Engineer: The target is an AlpA family transcriptional regulator from Acuticoccus, possibly a single domain of it: MERAVMDIDHNALRPITVQLKDAHKMIGIGRTSFYDLMKRPEFPRPVEIIPGRKSFVVSEIEQWVASRLAARGEAA

The starting binder is a nanobody, numbered sequentially along its chain: QVQLQESGGGLVQPGGSLRLSCAASGDTVSNYILGWYRQSPGKQRELVATIFLSGRTAHVYSVKGRFTISRENAKNAWYLQMNSLKPEDTGVYYCHAFRMSGDESWGQGTQVTVSS

The two are predicted to dock like this:
């Protein structure tokens, strides 16, 4: 099934990246579960804005969440 | 486990507007990723709009600029304002609450019919 592409509302100021240590909070899971999620090839890859410091693009995580939500509708 | 009830569906002419409501009980909506889905006859249920845990919203491109999802924490509810309705928007609309820990609830659905 094709993943849904969502238009994310950018009307409020939000950071465009989130540090790896905090990214799990965006999807409401524990840090250990988040690291397991990072091993999946379909999950967004982090970027290194500063060497040795990994961050995620917020919209990529949100788009991944939206694609998982679309799949749940199809399974209903 | 959160319990959901939709309201606000109906029959409208093309170009008309409707506001769908989803009332939640048993838990607080701010703990969930919230959504609206729709299902047209013979098709799979598709995501229309969502509110992430951060409060940011997203809409599928086919409804962008016409539909707006919103949340009202004080009433433990969220909404879908649907403007400039088209016949292809016809379907059963379901509200949805989801927590990545596995908790999931669906409403029973409300019919939206857009016909001339």

Where does it sit?

Analyst: Binder CDR2 pairs with the target strand around D7 and D9 and reaches R14 and E62. Framework and CDR3 residues cover the helical surface around target L69 and R72. All structures and outcomes here are computed, with no affinity measured.

Engineer: What about F to I at position 52, A to K at 58, and F to V at 98?

Analyst: The calculation disfavors this variant, and its placement is uncertain. Originally, binder F52 touches target E62 and V65, A58 touches M6 and I8, and F98 touches L69 and R72. No single mutation can be blamed.

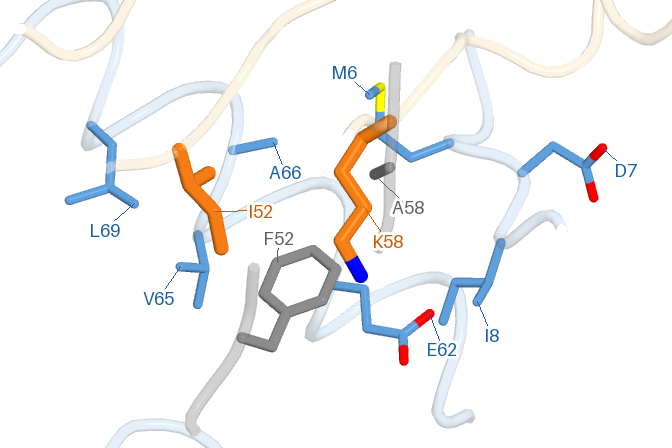
Binder A58K and F52I near target M6, I8 and V65, with old side chains gray, new ones orange and target residues blue. Throughout, dashed lines are the polar contacts of just the one model drawn; the text follows the consensus of the predictions, so the two can differ.

Engineer: And H to D at position 59?

Analyst: It is predicted to weaken binding. Binder H59 makes a backbone hydrogen bond with target D7. The variant has no dependable model, but target D7 and D9 may repel another acid.

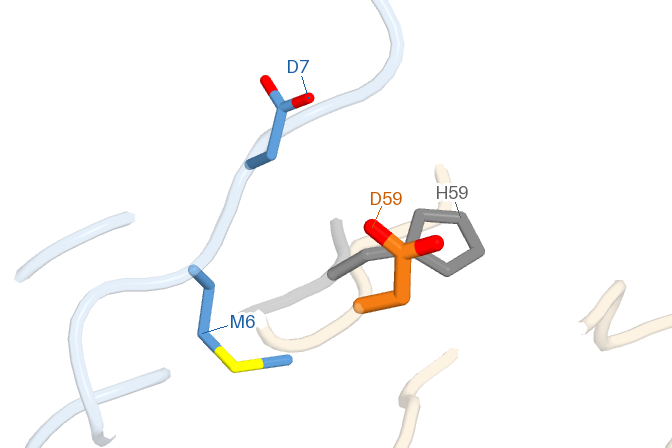
Binder H59D beside target M6 and D7.

Engineer: T to I at position 57, H to R at 59, and E to D at 104?

Analyst: This is superior by the score and becomes the running best. The strand pairing survives, binder I57 adds contact with target D9, and R59 forms a salt bridge to it. In CDR3, D104 keeps the bridge to target R72 and also rests against it. Some contact with target L69 and G73 is lost, and the credit cannot be divided.

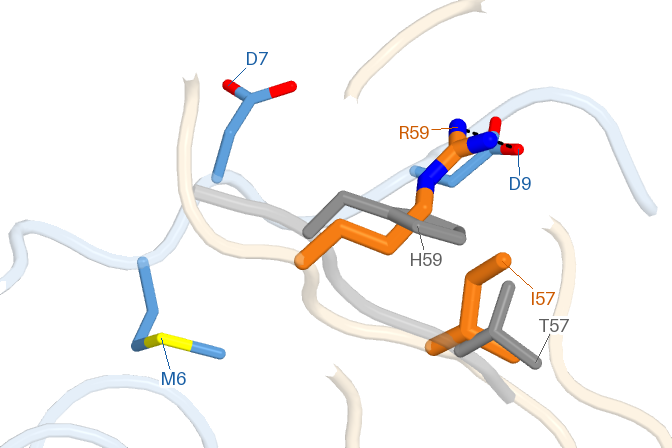
Binder T57I and H59R along target M6, D7 and D9.

Engineer: F to I at position 52, alone?

Analyst: That is strongly disfavored, with no reliable pose. The binder's ring lies across target E62, V65 and A66, a surface that a smaller, branched side chain probably cannot cover.

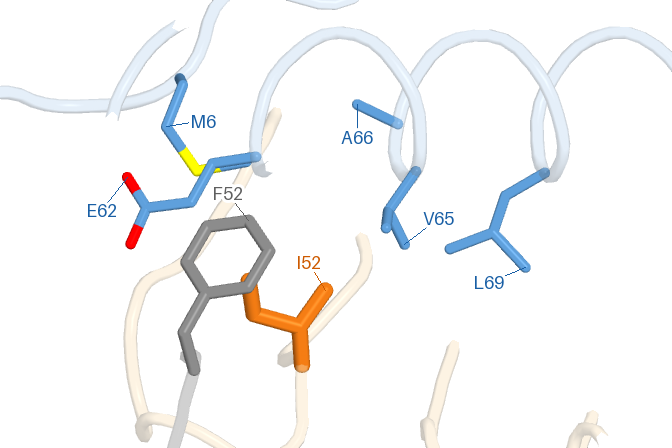
Binder F52I facing target E62, V65 and A66.

Engineer: L to V at position 53?

Analyst: The variant is inferior by the score. Binder L53 in CDR2 leans on target I27. Valine may be too short to reach, though the new complex is too uncertain to tell.

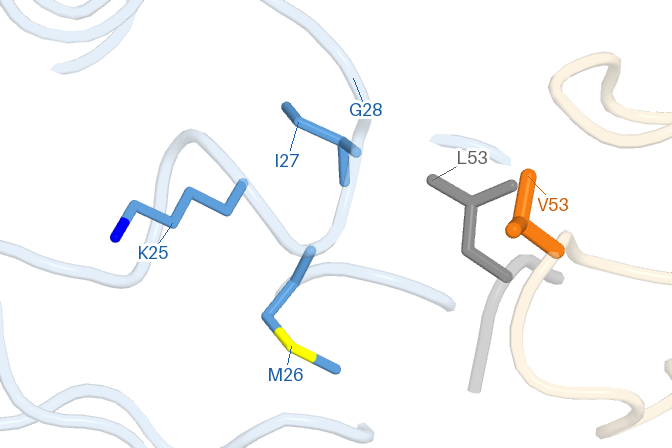
Binder L53V near target M26 and I27.

Engineer: D to N at position 104?

Analyst: This is predicted to weaken binding greatly, and no convincing arrangement emerges. Asparagine has nearly aspartate's shape without its charge, so the binder's salt bridge to target R72 likely matters.

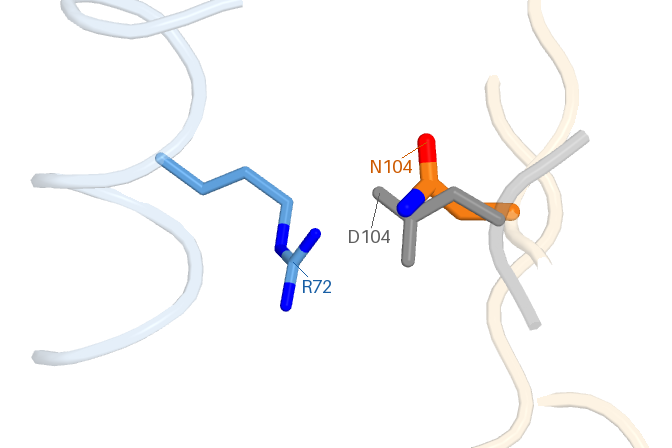
Binder D104N opposite target R72.

Engineer: S to Y at position 54?

Analyst: The calculation disfavors it. The binder keeps its backbone hydrogen bond to target R14 and gains contact with M26, but loses serine's hydrogen bond to E62. Binder Y61 also loses its backbone bond to target V5. A small hydroxyl side chain seems to fit better.

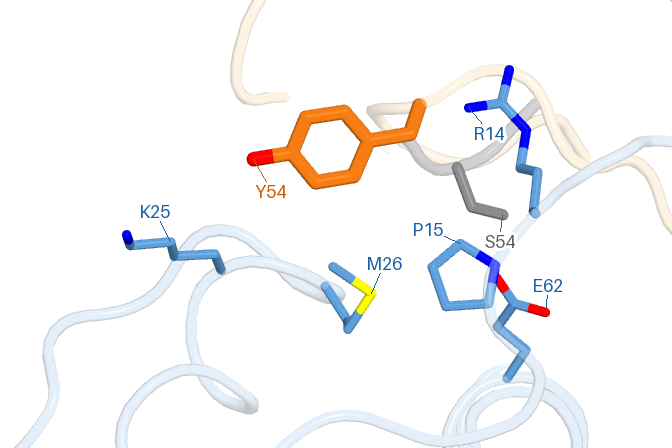
Binder S54Y among target R14, M26 and E62.

Engineer: I to L at position 33, F to A at 52, and S to I at 54?

Analyst: Together they are far inferior by the score, with placement unresolved. Binder I33 only grazes target V65 and L69, but the other mutations remove the ring over V65 and the hydroxyl that bonds to E62. Either loss could contribute.

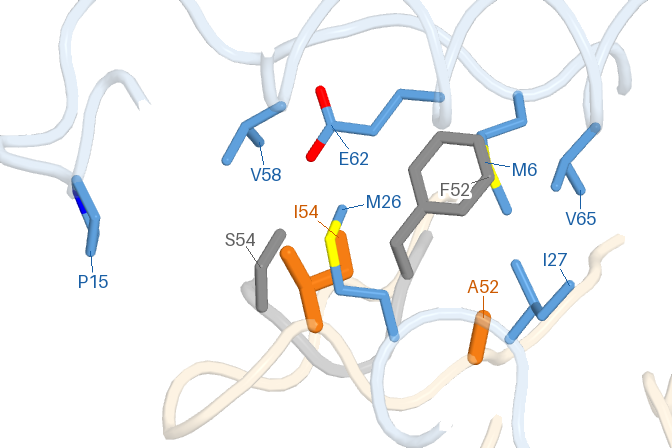
Binder S54I and F52A near target M26, E62 and V65.

Engineer: R to D at position 56?

Analyst: It is predicted to strengthen binding and becomes the running best. Binder R56 bridges to target E62 and bonds to the backbone of P15. D56 instead bridges to target R14, bonds to the backbone of N11 and touches H10. Those partners apparently outweigh the like charge of E62 nearby.

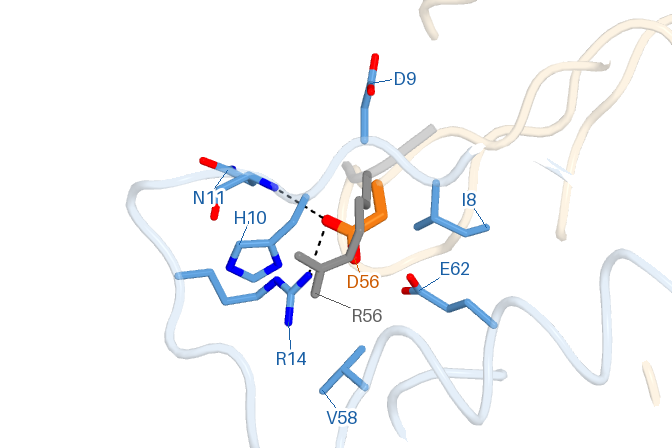
Binder R56D among target H10, N11, R14 and E62.

Engineer: I to F at position 33?

Analyst: The calculation favors it, so it is carried forward. In CDR1, isoleucine only skims target I27, V65 and L69. The larger ring settles against I27 and V65, plausibly filling a hydrophobic gap, while binder Y37 and T50 gain contact with target L69.

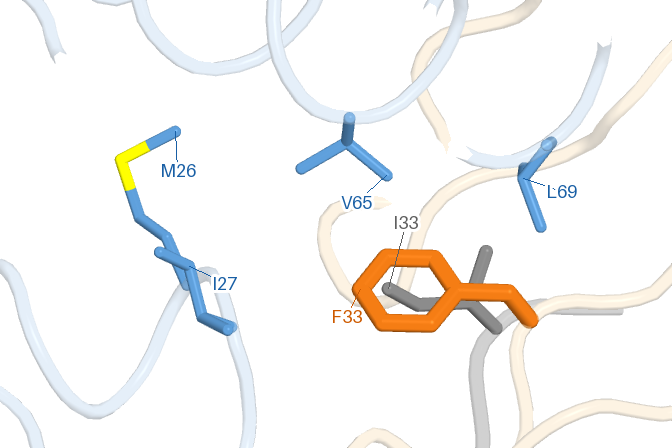
Binder I33F facing target I27, V65 and L69.

Engineer: D to Y at position 56?

Analyst: This variant is far inferior by the score. Tyrosine merely lies against target R14, giving up the salt bridge and the hydrogen bonds to H10 and N11. Binder S54 also loses its bond to target E62. Bulk seems a poor substitute for these polar links.

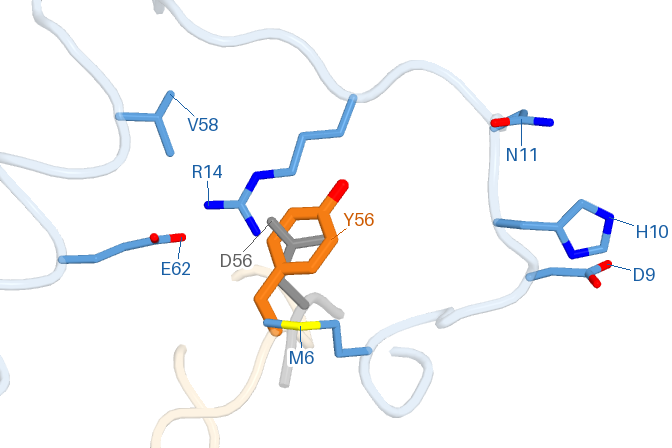
Binder D56Y near target H10, N11 and R14.

Engineer: F to I at position 98?

Analyst: It is disfavored. This CDR3 ring spans target L69 and R72, whereas isoleucine keeps only R72. Binder M100 and W106 also lose contact with target I29 and G73, respectively, suggesting that the ring helps seat this side of the interface.

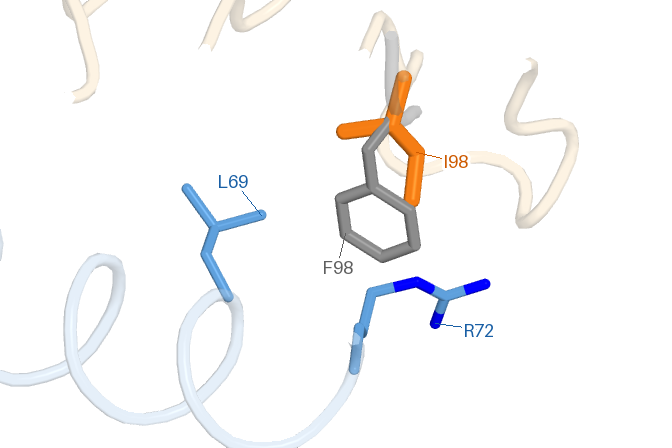
Binder F98I beside target L69 and R72.

Engineer: D to L at position 56?

Analyst: Binding is predicted to weaken sharply, and the model finds no trustworthy placement. Leucine's side chain can neither hydrogen-bond to target H10 and N11 nor pair with R14, which probably explains it.

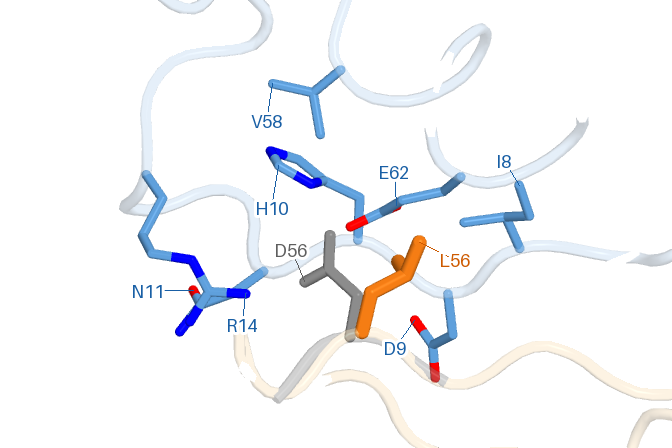
Binder D56L, laid onto the earlier design's pose, near target H10, N11 and R14.

Engineer: F to D at position 33, F to M at 98, and G to A at 102?

Analyst: The calculation strongly disfavors the set, leaving the pose in doubt. The binder loses rings facing target I27, V65 and L69, and gains a charge by that hydrophobic patch. Binder G102 only brushes target R72. Their separate effects are unknown.

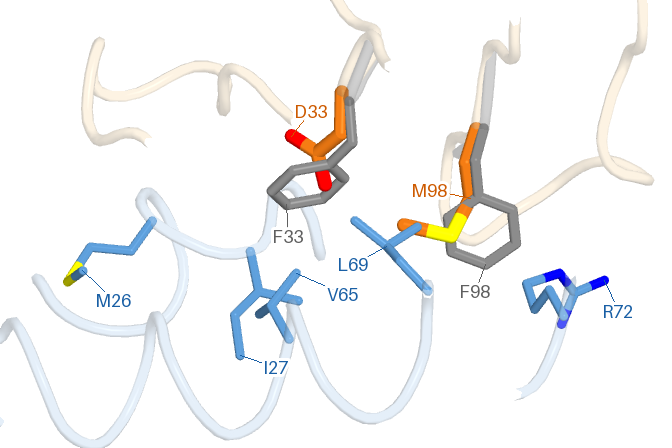
Binder F33D and F98M, laid onto the earlier design's pose, near target I27, V65, L69 and R72.

Engineer: S to T at position 54, G to N at 55, and R to H at 59?

Analyst: This is superior by the score and becomes the running best. Binder T54 keeps the hydrogen bond to target E62 and adds contact with M26, though the backbone bond to R14 goes. Binder N55 has no lasting partner, where glycine grazed target R14. Binder H59 keeps the backbone bond to target D7 without the D9 bridge. Binder F33, F52 and L53 gain target L69, I8 and M26, respectively, so better packing may explain the joint result.

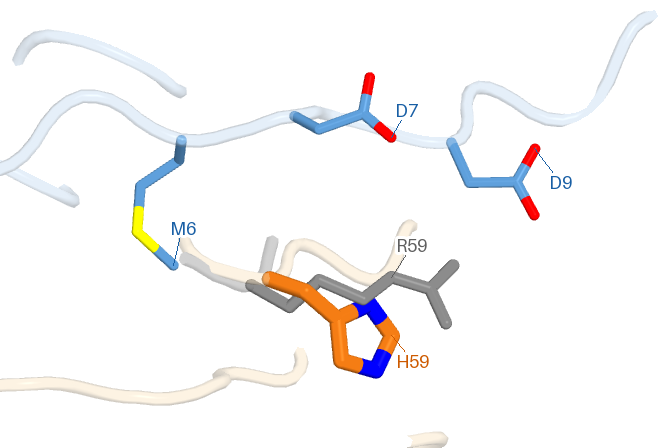
Binder R59H along target M6, D7 and D9.

Engineer: T to S at position 54, D to G at 56, and D to H at 104?

Analyst: They are predicted to weaken binding substantially. Serine preserves the contacts with target M26 and E62. Glycine abandons the polar links to target H10, N11 and R14, and histidine trades the R72 salt bridge for a hydrogen bond and packing. The lost acids are the likelier causes.

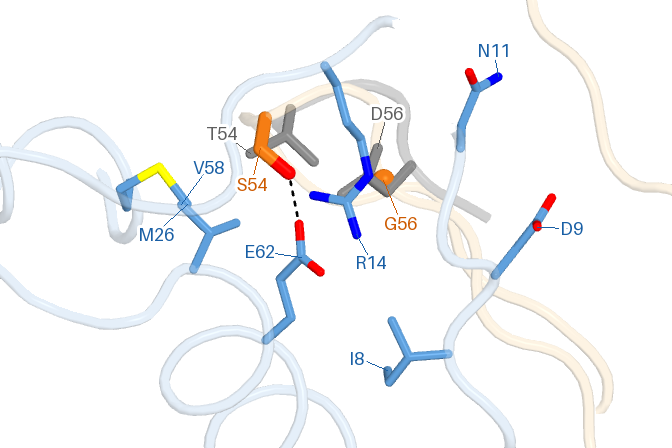
Binder D56G and T54S near target N11, R14, M26 and E62.

Engineer: F to N at position 52, H to R at 59, and F to W at 98?

Analyst: The variant is heavily disfavored and has no credible pose. Arginine has already suited the strand beside target D7. Suspicion falls more on losing the ring over target I8, E62 and V65, or enlarging the one against L69 and R72.

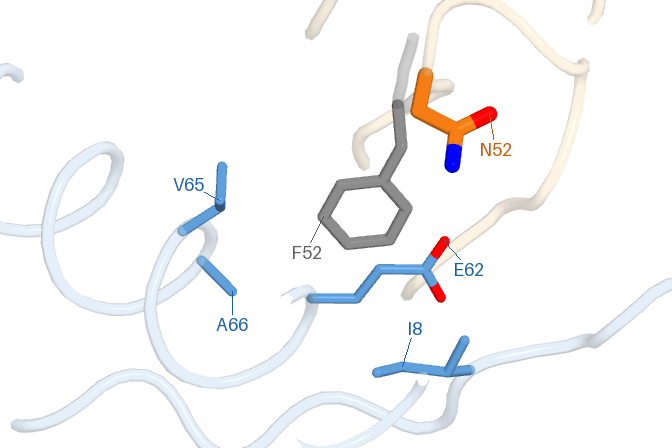
Binder F52N, laid onto the earlier design's pose, near target I8, E62 and V65.

Engineer: I to W at position 57, M to Y at 100, and D to Y at 104?

Analyst: This is far inferior by the score, with no firm model of the complex. Aromatics replace binder I57 against target D9, M100 against I27 and I29, and the acid paired with R72. Crowding or lost charge could be responsible.

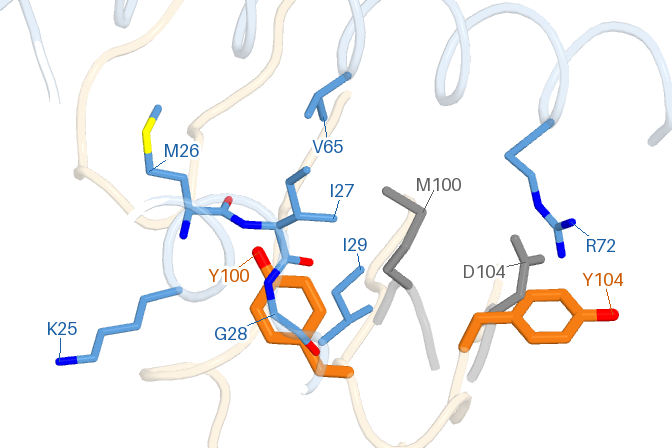
Binder M100Y and D104Y, laid onto the earlier design's pose, near target I27, I29 and R72.

Engineer: Which design is best overall?

Analyst: The one carrying binder F33, T54, N55, D56, I57 and D104, with the original H59 restored. It is far superior to the start by the score, and its interface is confidently predicted: QVQLQESGGGLVQPGGSLRLSCAASGDTVSNYFLGWYRQSPGKQRELVATIFLTNDIAHVYSVKGRFTISRENAKNAWYLQMNSLKPEDTGVYYCHAFRMSGDDSWGQGTQVTVSS

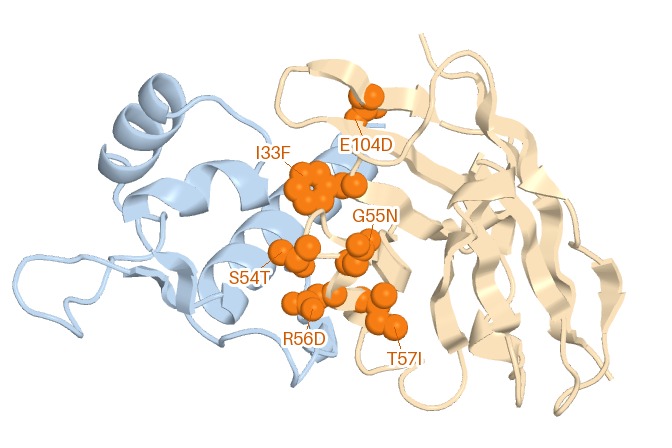
The final complex, target pale blue and binder pale orange, with side chains that differ from the start as orange spheres.

Engineer: What does this target want from a binder?

Analyst: The predictions favor phenylalanines at binder positions 33, 52 and 98, covering target I27, V65 and L69, with leucine at 53 against I27. They favor acids at 56 and 104, facing target R14 and R72, and a small hydroxyl side chain at 54 for E62. Binder positions 57 and 59 pair by backbone with target D9 and D7, with histidine or arginine accommodated at 59. Framework Y37, L47 and Y61 also line the interface, though they are never varied. The predictions argue against shrinking the side chains at 52, 53 or 98, neutralizing either acid, or placing tyrosine at 54 or aspartate at 59.